# Fitting an antibody to a BlaI/MecI/CopY family regulator

How can an antibody cover a surface where oily and charged groups lie side by side? This site on a BlaI/MecI/CopY family transcriptional regulator mixes aromatic rings and methionines with lysine, arginine and aspartate. Burying the nonpolar groups is generally favorable, but polar groups that lose their water need new partners.

Target sequence: MISCDYSIFYMLFETDIYIMTGFKFDPAKEGLRKTLREYEELALRYLWSIGEEGAGSGKAWREVNEDLGAEKTISRASVIFFLNRMVDQGVLGFRDATGKGGHHRIYYPLMDERGYKKYVLKTIIDSMMRDFPEEAKETLLEF

Starting antibody Fv: VH: QVQLVQSGAEVKKPGASVKVSCKAFGYTFTNFLLHWVRQAPGQGLEWVGWIQRFLDVTNYAQKFQGRVTMTRDTSISTAYMELSRLRSDDTAVYYCARLGLNQPLEHIWGQGTMVTVSS VL: DIQMTQSPSSVSASVGDRVTIACRASESISSYLNWYQQRPGKAPQLLIYAASNLYSGVPSRFSGSGSGTDFTLTINSLQPEDFATYYCQQAQSNPLTFGGGTKLEIK

Predicted structure:
């Protein structure tokens, strides 16, 4: 038995953050981990790799768990919650499909990885421009 | 405080077009989908579609496909919904809204724009 | 399209009463159901998201239950400000669809 239950641990801490903000930015993290947990990044990278064809939550969930490594697992519920949050933010679209087990969503990317990076930057810059317009303009001119 | 403020009431004749604006104040303009929902007098709510304002990508209800166009101008934080070839049954209040599917996302509705189509 | 059927279409009640409003989806929508309150001349406001979760700032006398196709909004101990029209809305599939509404009136 694994001494830590990563799925439960992640749910307790990260539910508070994502439910309250809808967006998280940690400048101390590298790459896409600045805004995405490990399993979230893996889910998006999978969907970016398959494009418009898209995938249901079960397929996405299986692909994420294959990539997480031996000590980690994430629940299908956590993946579904993430995918639906990305739909609300307009990072993913979905279409309805009927198959074995009834109705389900097929998720597909509205933007690629480059687009997602720009979306994150625009979100942060717009937030700063709204509250600190003079300082933000001055700082951006230095780039 | 995040707000969505819409343009004023319009009266149009059948066959004309109307363009309703929705200006965002605060953080919400490009960060989430913007939905459009209408309500005919004395009737329920009907979804028209959404726009992804960052990408300028849209999704329209089939009923409106070919007659509705949703656009945005990010420089003034304003989204637009244009409905063409108006009919009397397009008479409704049109709302822009930020909506969430399965999270406690703050739902924000514009105040509504009455569009009356009469001969 | 997923059809949403609300019942009753109207109800008369007194301050302090308990009211229950039903919403039925034509197909399973899991728990992807929202409830809204709309006062005359105003935009709808969210009460309940994901079938049973109380939105921030909404009084605890409101509650939601159900999954699949059958859902219920309950208002315990009605207050004067609760007299309004209530809508359910499914978020399982595009197009998003709403119930026909339930008008709650003072008896």
């Amino acid at each position: 038995m694994i001494s830590c239950d990563y799925s439960i641990f992640y749910m307790l801490f990260e539910t508070d953050i994502y439910i309250m903000t809808g967006f998280k930015f940690d400048p101390a993290k590298e790459g896409l981990r600045k805004t995405l947990r490990e399993y979230e990044e893996l889910a998006l990278r999978y969907l970016w790799s398959i494009g418009e064809e898209g995938a249901g939550s079960g397929k996405a969930w299986r692909e994420v768990n294959e990539d997480l490594g031996a000590e980690k697992t994430i629940s299908r519920a956590s993946v579904i919650f993430f995918l639906n949050r990305m739909v609300d933010q307009g990072v993913l679209g979905f279409r309805d499909a009927t198959g074995k087990g009834g109705h389900h969503r097929i998720y597909y990317p509205l933007m690629d990885e480059r687009g997602y990076k720009k979306y994150v930057l625009k979100t942060i810059i717009d937030s700063m421009m709204r509250d600190f317009p003079e300082e933000a303009k001055e700082t951006l001119l230095e780039f | 405080q995040v707000q969505l403020v819409q343009s004023g009431a319009e009266v149009k004749k059948p066959g004309a077009s109307v363009k309703v604006s929705c200006k965002a104040f605060g953080y919400t303009f490009t960060n989430f989908l913007l939905h459009w929902v209408r309500q005919a007098p004395g009737q329920g709510l009907e979804w028209v579609g959404w726009i992804q304002r960052f990408l300028d990508v849209t999704n329209y209800a089939q009923k409106f496909q070919g007659r509705v166009t949703m656009t945005r101008d990010t420089s003034i934080s304003t989204a637009y919904m244009e409905l063409s070839r108006l009919r009397s049954d397009d008479t409704a209040v049109y709302y822009c809204a930020r909506l969430g599917l399965n999270q406690p996302l703050e739902h924000i509705w514009g105040q509504g724009t009455m569009v009356t189509v009469s001969s | 399209d997923i059809q949403m059927t609300q019942s009753p279409s109207s109800v008369s009640a007194s301050v302090g009463d308990r009211v229950t409003i039903a919403c039925r989806a034509s197909e399973s929508i899991s728990s992807y159901l929202n409830w809204y309150q709309q006062r005359p001349g105003k935009a709808p406001q969210l009460l309940i998201y994901a079938a049973s979760n109380l939105y921030s700032g909404v009084p605890s006398r409101f509650s939601g239950s159900g999954s699949g196709t059958d859902f219920t909004l309950t208002i315990n101990s009605l207050q004067p400000e609760d007299f309004a029209t209530y809508y359910c809305q499914q978020a399982q599939s595009n197009p998003l669809t709403f119930g026909g509404g339930t008008k709650l009136e003072i008896k």

All structures here are computed, and each change in binding reflects how a prediction rates the variant's interface, with nothing measured. Antibody residues carry HC or LC for the heavy or light chain, and unprefixed residues belong to the target. Numbering runs sequentially along each chain. Each candidate is made from, and compared with, the incumbent, the best design so far.

## 1. HC Q103E

HC Gln103, in CDR-H3, rests against Phe81 and Arg85 and hydrogen-bonds to Asp88. What if it becomes glutamate?

The edit is predicted to be harmless but no improvement, so the incumbent stays. The glutamate only grazes Phe81, and HC Trp50 leaves Leu110. A new hydrogen bond from the HC Gly26 backbone to Arg130 may offset the lost contacts.

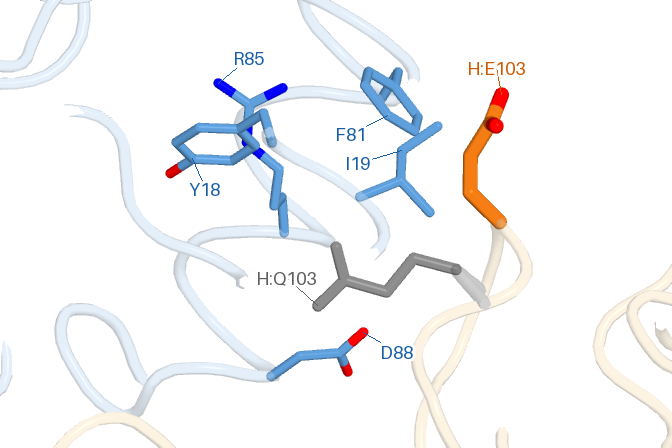
HC Q103E, with the old side chain gray, the new one orange, and target residues including Phe81, Arg85 and Asp88 blue. Only one of the repeated predictions is pictured each time, with dashes for its possible hydrogen bonds; the text goes by what most predictions agree on, which may be fewer bonds.

## 2. HC F54S

In CDR-H2, HC Phe54 lies against Lys118, Tyr119 and Lys122 on a target helix. How does serine compare?

It comes out far behind in the prediction, with no dependable model of the complex. Serine is probably too small and polar to cover the tyrosine ring and the lysines' hydrocarbon stems.

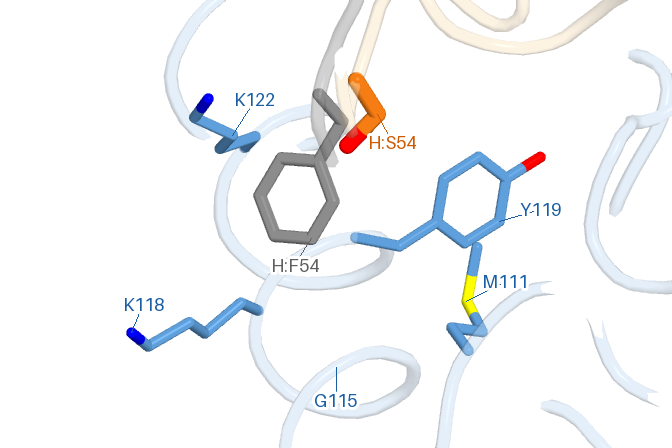
HC F54S beside Lys118, Tyr119 and Lys122.

## 3. LC Y32F

LC Tyr32, in CDR-L1, hydrogen-bonds to Asn84 and leans on Arg105. What happens when phenylalanine takes its place?

The edit is predicted to destabilize the complex greatly, leaving the antibody's placement uncertain. Only the hydroxyl is removed, which suggests that this polar patch favors a ring able to hydrogen-bond.

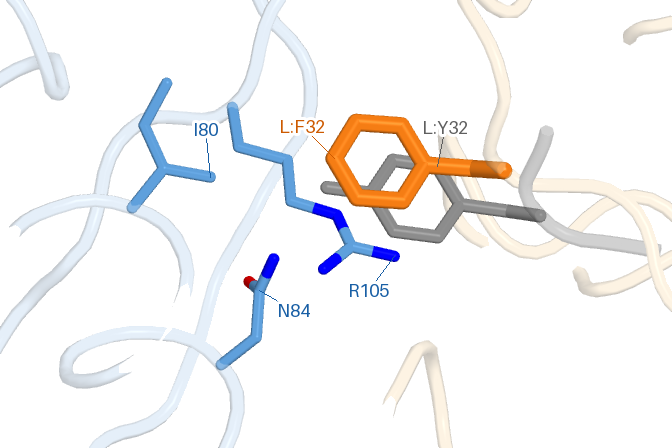
LC Y32F with Ile80, Asn84 and Arg105.

## 4. HC L33Y

HC Leu33, in CDR-H1, sits against Gly90 while its backbone hydrogen-bonds to that of Asp88. What does tyrosine do here?

It is expected to hurt badly, and no reliable arrangement emerges. With the two backbones so close, there may be too little room for a large ring.

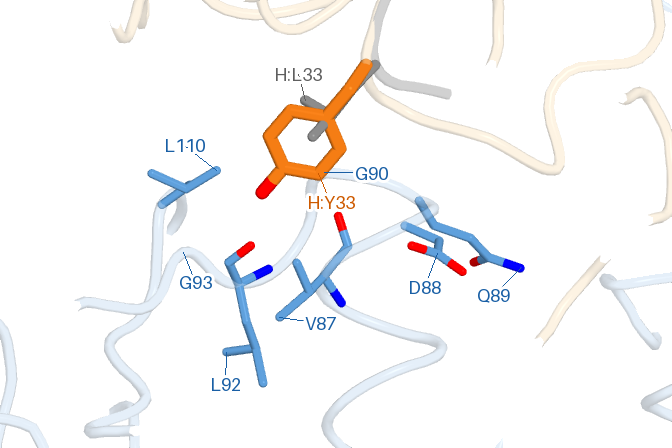
HC L33Y, laid onto the incumbent's pose, near Asp88, Gly90 and Leu110.

## 5. LC N94L

LC Asn94, in CDR-L3, just brushes Phe94 on a target strand. How does leucine fare?

This candidate falls far behind in the prediction, and its contacts cannot be assigned with confidence. Leucine's branched shape may fit poorly where the flat amide sits, even with a nonpolar neighbor.

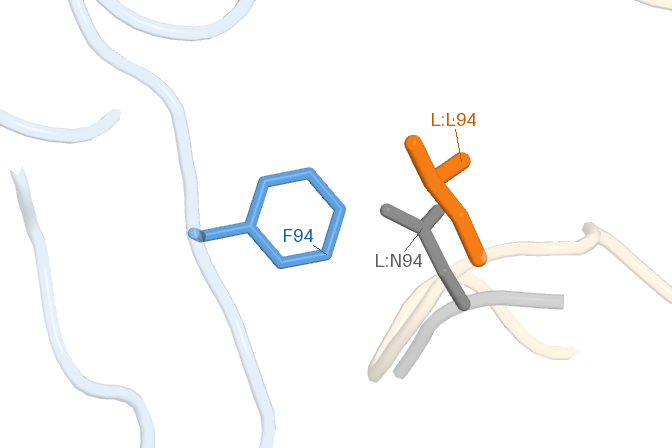
LC N94L next to the target's Phe94.

## 6. HC Q52S

HC Gln52, in CDR-H2, touches Gly90 and hydrogen-bonds to its backbone. What follows from a switch to serine?

The switch is predicted to be very harmful, and the binding geometry is unresolved. Serine can hydrogen-bond too, but it is probably too short to reach this target loop.

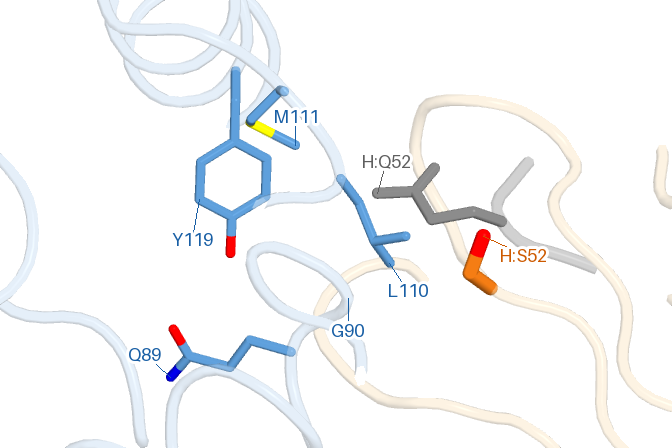
HC Q52S near Gln89, Gly90 and Leu110.

## 7. HC N31A

HC Asn31, in CDR-H1, meets Thr123 through packing and a hydrogen bond. What if it is trimmed to alanine?

The candidate comes out about level in the prediction, and the starting design remains the incumbent. The Thr123 contacts go, but the alanine's backbone hydrogen-bonds to Tyr119. HC Phe54 also gains Met111 while HC Trp50 loses Leu110, so the changes may roughly cancel.

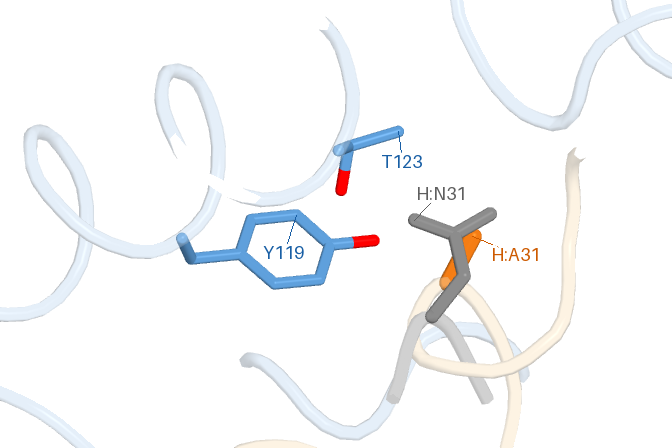
HC N31A with Tyr119 and Thr123.

## 8. LC N94Y

LC Asn94 still makes only glancing contact with Phe94. How does tyrosine compare?

Tyrosine is predicted to stabilize the complex, and this candidate becomes the incumbent. The new ring settles against Phe94, although HC Trp50 loses Leu110 and HC Pro104 loses Ile19. Given the result with leucine, a flat aromatic face seems to matter more than oiliness alone.

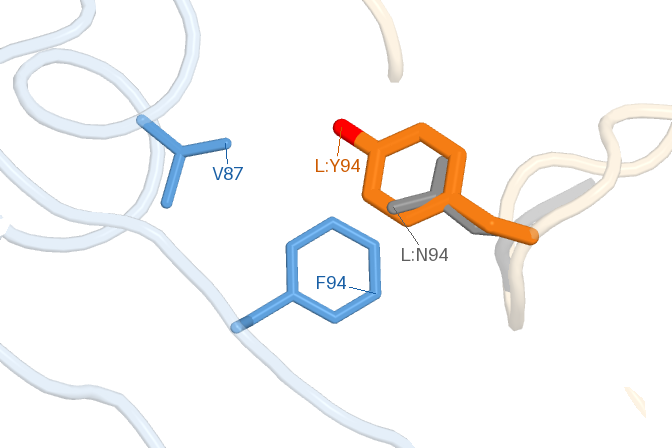
LC N94Y beside the target's Val87 and Phe94.

## 9. HC G26S

In the incumbent, the backbone of HC Gly26 in CDR-H1 hydrogen-bonds to Arg130. What is the effect of serine?

It is expected to hurt and is set aside. Serine hardly reaches Arg130, the antibody shifts, HC Asn31 loses its bond to Thr123, and HC Phe32 parts from Thr21. Glycine may permit a backbone shape that serine strains.

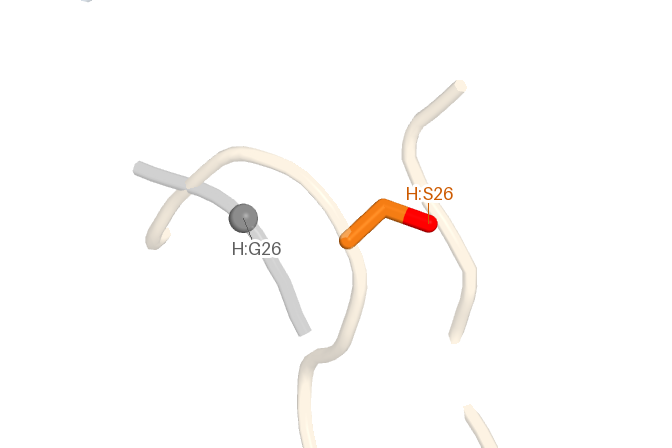
HC G26S, with the incumbent laid onto the candidate's pose and no target residue close enough to draw.

## 10. HC L105R

HC Leu105, in CDR-H3, lies against Asp88. What happens with arginine beside that acid?

The candidate comes out behind in the prediction. The arginine forms no salt bridge and merely skims Ile19 and Thr21 as the antibody moves. HC Asn102 gains hydrogen bonds to Asp88 and the Phe81 backbone, but HC Asn31 loses its Thr123 bond and HC Phe32 its Thr21 contact. The long, charged side chain probably disturbs how the loops sit.

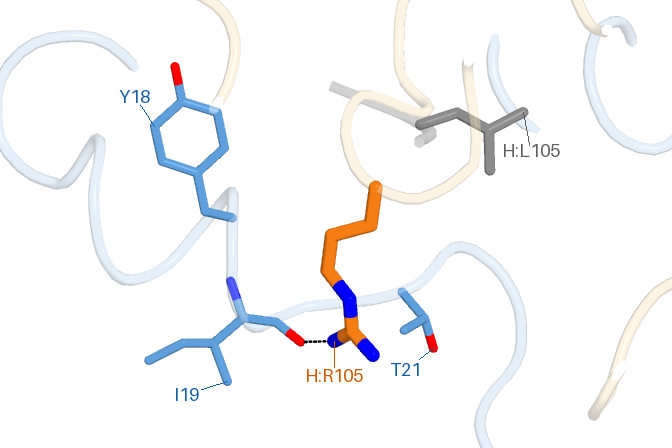
HC L105R near Tyr18, Ile19 and Thr21, with the incumbent laid onto the candidate's pose.

## 11. HC F32V

HC Phe32, in CDR-H1, spans Thr21 and Gln89. How does valine fare in its place?

Valine is predicted to be strongly harmful. It touches Gln89 and Tyr119 in a shifted complex, where HC Arg53 forms a salt bridge with Asp126 but nears the like-charged Arg130, and the HC Phe54 backbone bonds to Lys122. Hydrogen bonds vanish between HC Asn31 and Thr123, HC Leu33 and Asp88, and HC Gln52 and Gly90. The ring likely keeps these neighbors aligned with the target.

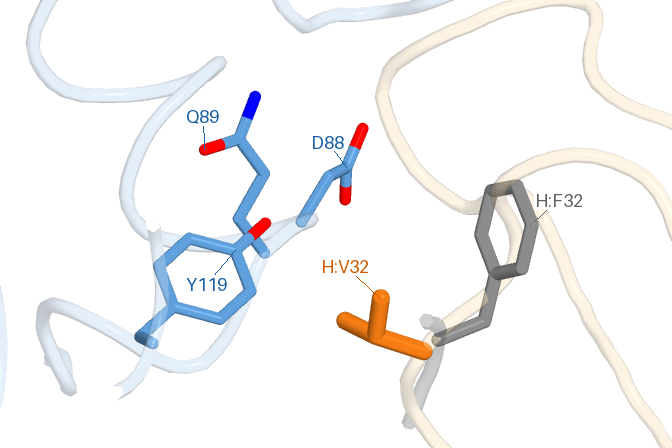
HC F32V near Asp88, Gln89 and Tyr119, with the incumbent laid onto the candidate's pose.

## 12. HC Q52Y

The incumbent's HC Gln52 contacts Gly90 and bonds to its backbone. What if it becomes tyrosine?

This edit is expected to hurt severely, and it yields no trustworthy placement. Together with the serine result, that suggests the position needs glutamine's reach without the bulk of a rigid ring.

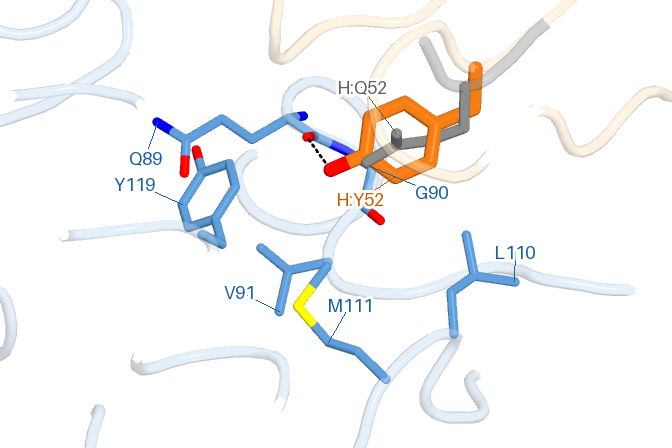
HC Q52Y among Gly90, Leu110, Met111 and Tyr119.

## 13. HC D56G

HC Asp56, in CDR-H2, has no consistent contact with the target. What does glycine change?

The edit is predicted to be helpful and joins LC N94Y in the incumbent. Glycine makes no lasting contact either, while HC Trp50 regains Leu110 and HC Phe32 loses Thr21. These contacts do not explain the gain, though glycine might ease a turn in the loop.

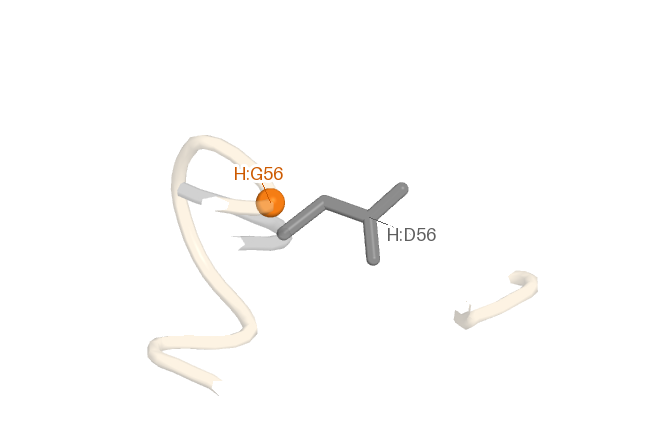
HC D56G, with no target residue near enough to show.

## 14. HC R53P

HC Arg53, also in CDR-H2, has no regular partner on the target. How does proline compare?

Proline comes out ahead in the prediction and is kept. It too stays off the target, but HC Tyr27 now lies against Met20 and HC Thr28 hydrogen-bonds to the Met20 backbone, while HC Trp50 loses Leu110. The benefit appears indirect, perhaps from stiffening the loop or removing a positive charge near a basic stretch of the target.

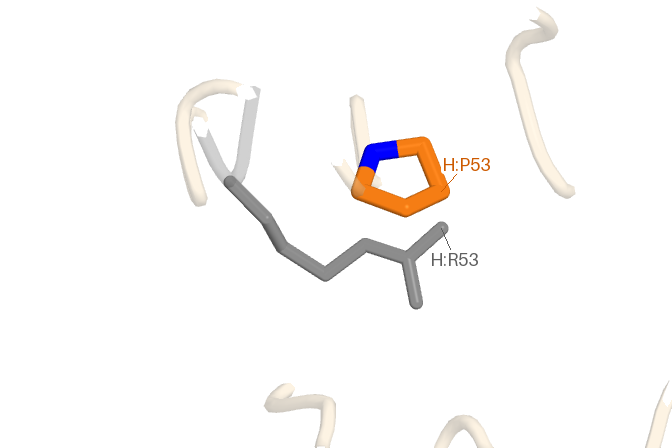
HC R53P, with no target residue within drawing range.

## Which design ranks highest?

The best design combines LC N94Y, HC D56G and HC R53P. It comes out far ahead of the start in the prediction, with a confidently modelled interface.

Final sequence: VH: QVQLVQSGAEVKKPGASVKVSCKAFGYTFTNFLLHWVRQAPGQGLEWVGWIQPFLGVTNYAQKFQGRVTMTRDTSISTAYMELSRLRSDDTAVYYCARLGLNQPLEHIWGQGTMVTVSS VL: DIQMTQSPSSVSASVGDRVTIACRASESISSYLNWYQQRPGKAPQLLIYAASNLYSGVPSRFSGSGSGTDFTLTINSLQPEDFATYYCQQAQSYPLTFGGGTKLEIK

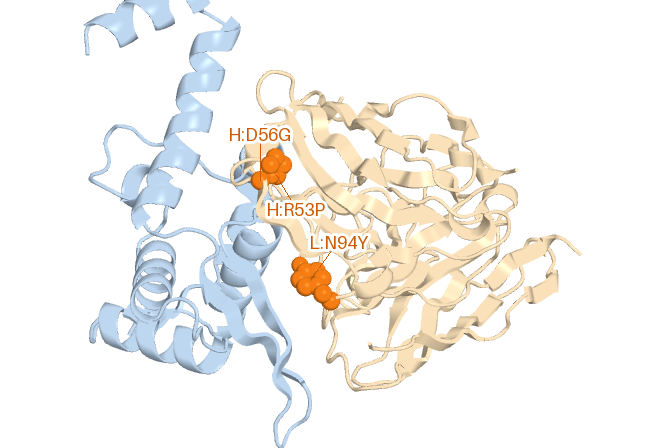
The whole final complex, with the target pale blue, the antibody pale orange, and side chains that differ from the start as orange spheres.

## What does this target want from a binder?

The predictions favor aromatic rings at the main packing sites: HC Phe54 over Met111, Lys118, Tyr119 and Lys122, HC Phe32 against Met20 through Gly22 and Gln89, and LC Tyr94 on Phe94. They also favor HC Leu33 and HC Gln52 beside Gly90, and LC Tyr32 with its hydroxyl beside Arg105, although the last two show packing without their initial hydrogen bonds in the final model.

Antibody backbone groups supply hydrogen bonds to Met20, Asp88 and Arg105, so loop shape probably matters too. Glycine is preferred at HC positions 26 and 56, and proline at HC position 53. HC Asn31 and HC Gln103 tolerate the edits tried on the starting design.

The predictions argue against trading the rings for small side chains, adding bulk near Gly90, shortening HC Gln52, placing leucine opposite Phe94, or putting arginine at HC position 105, even with an acid nearby.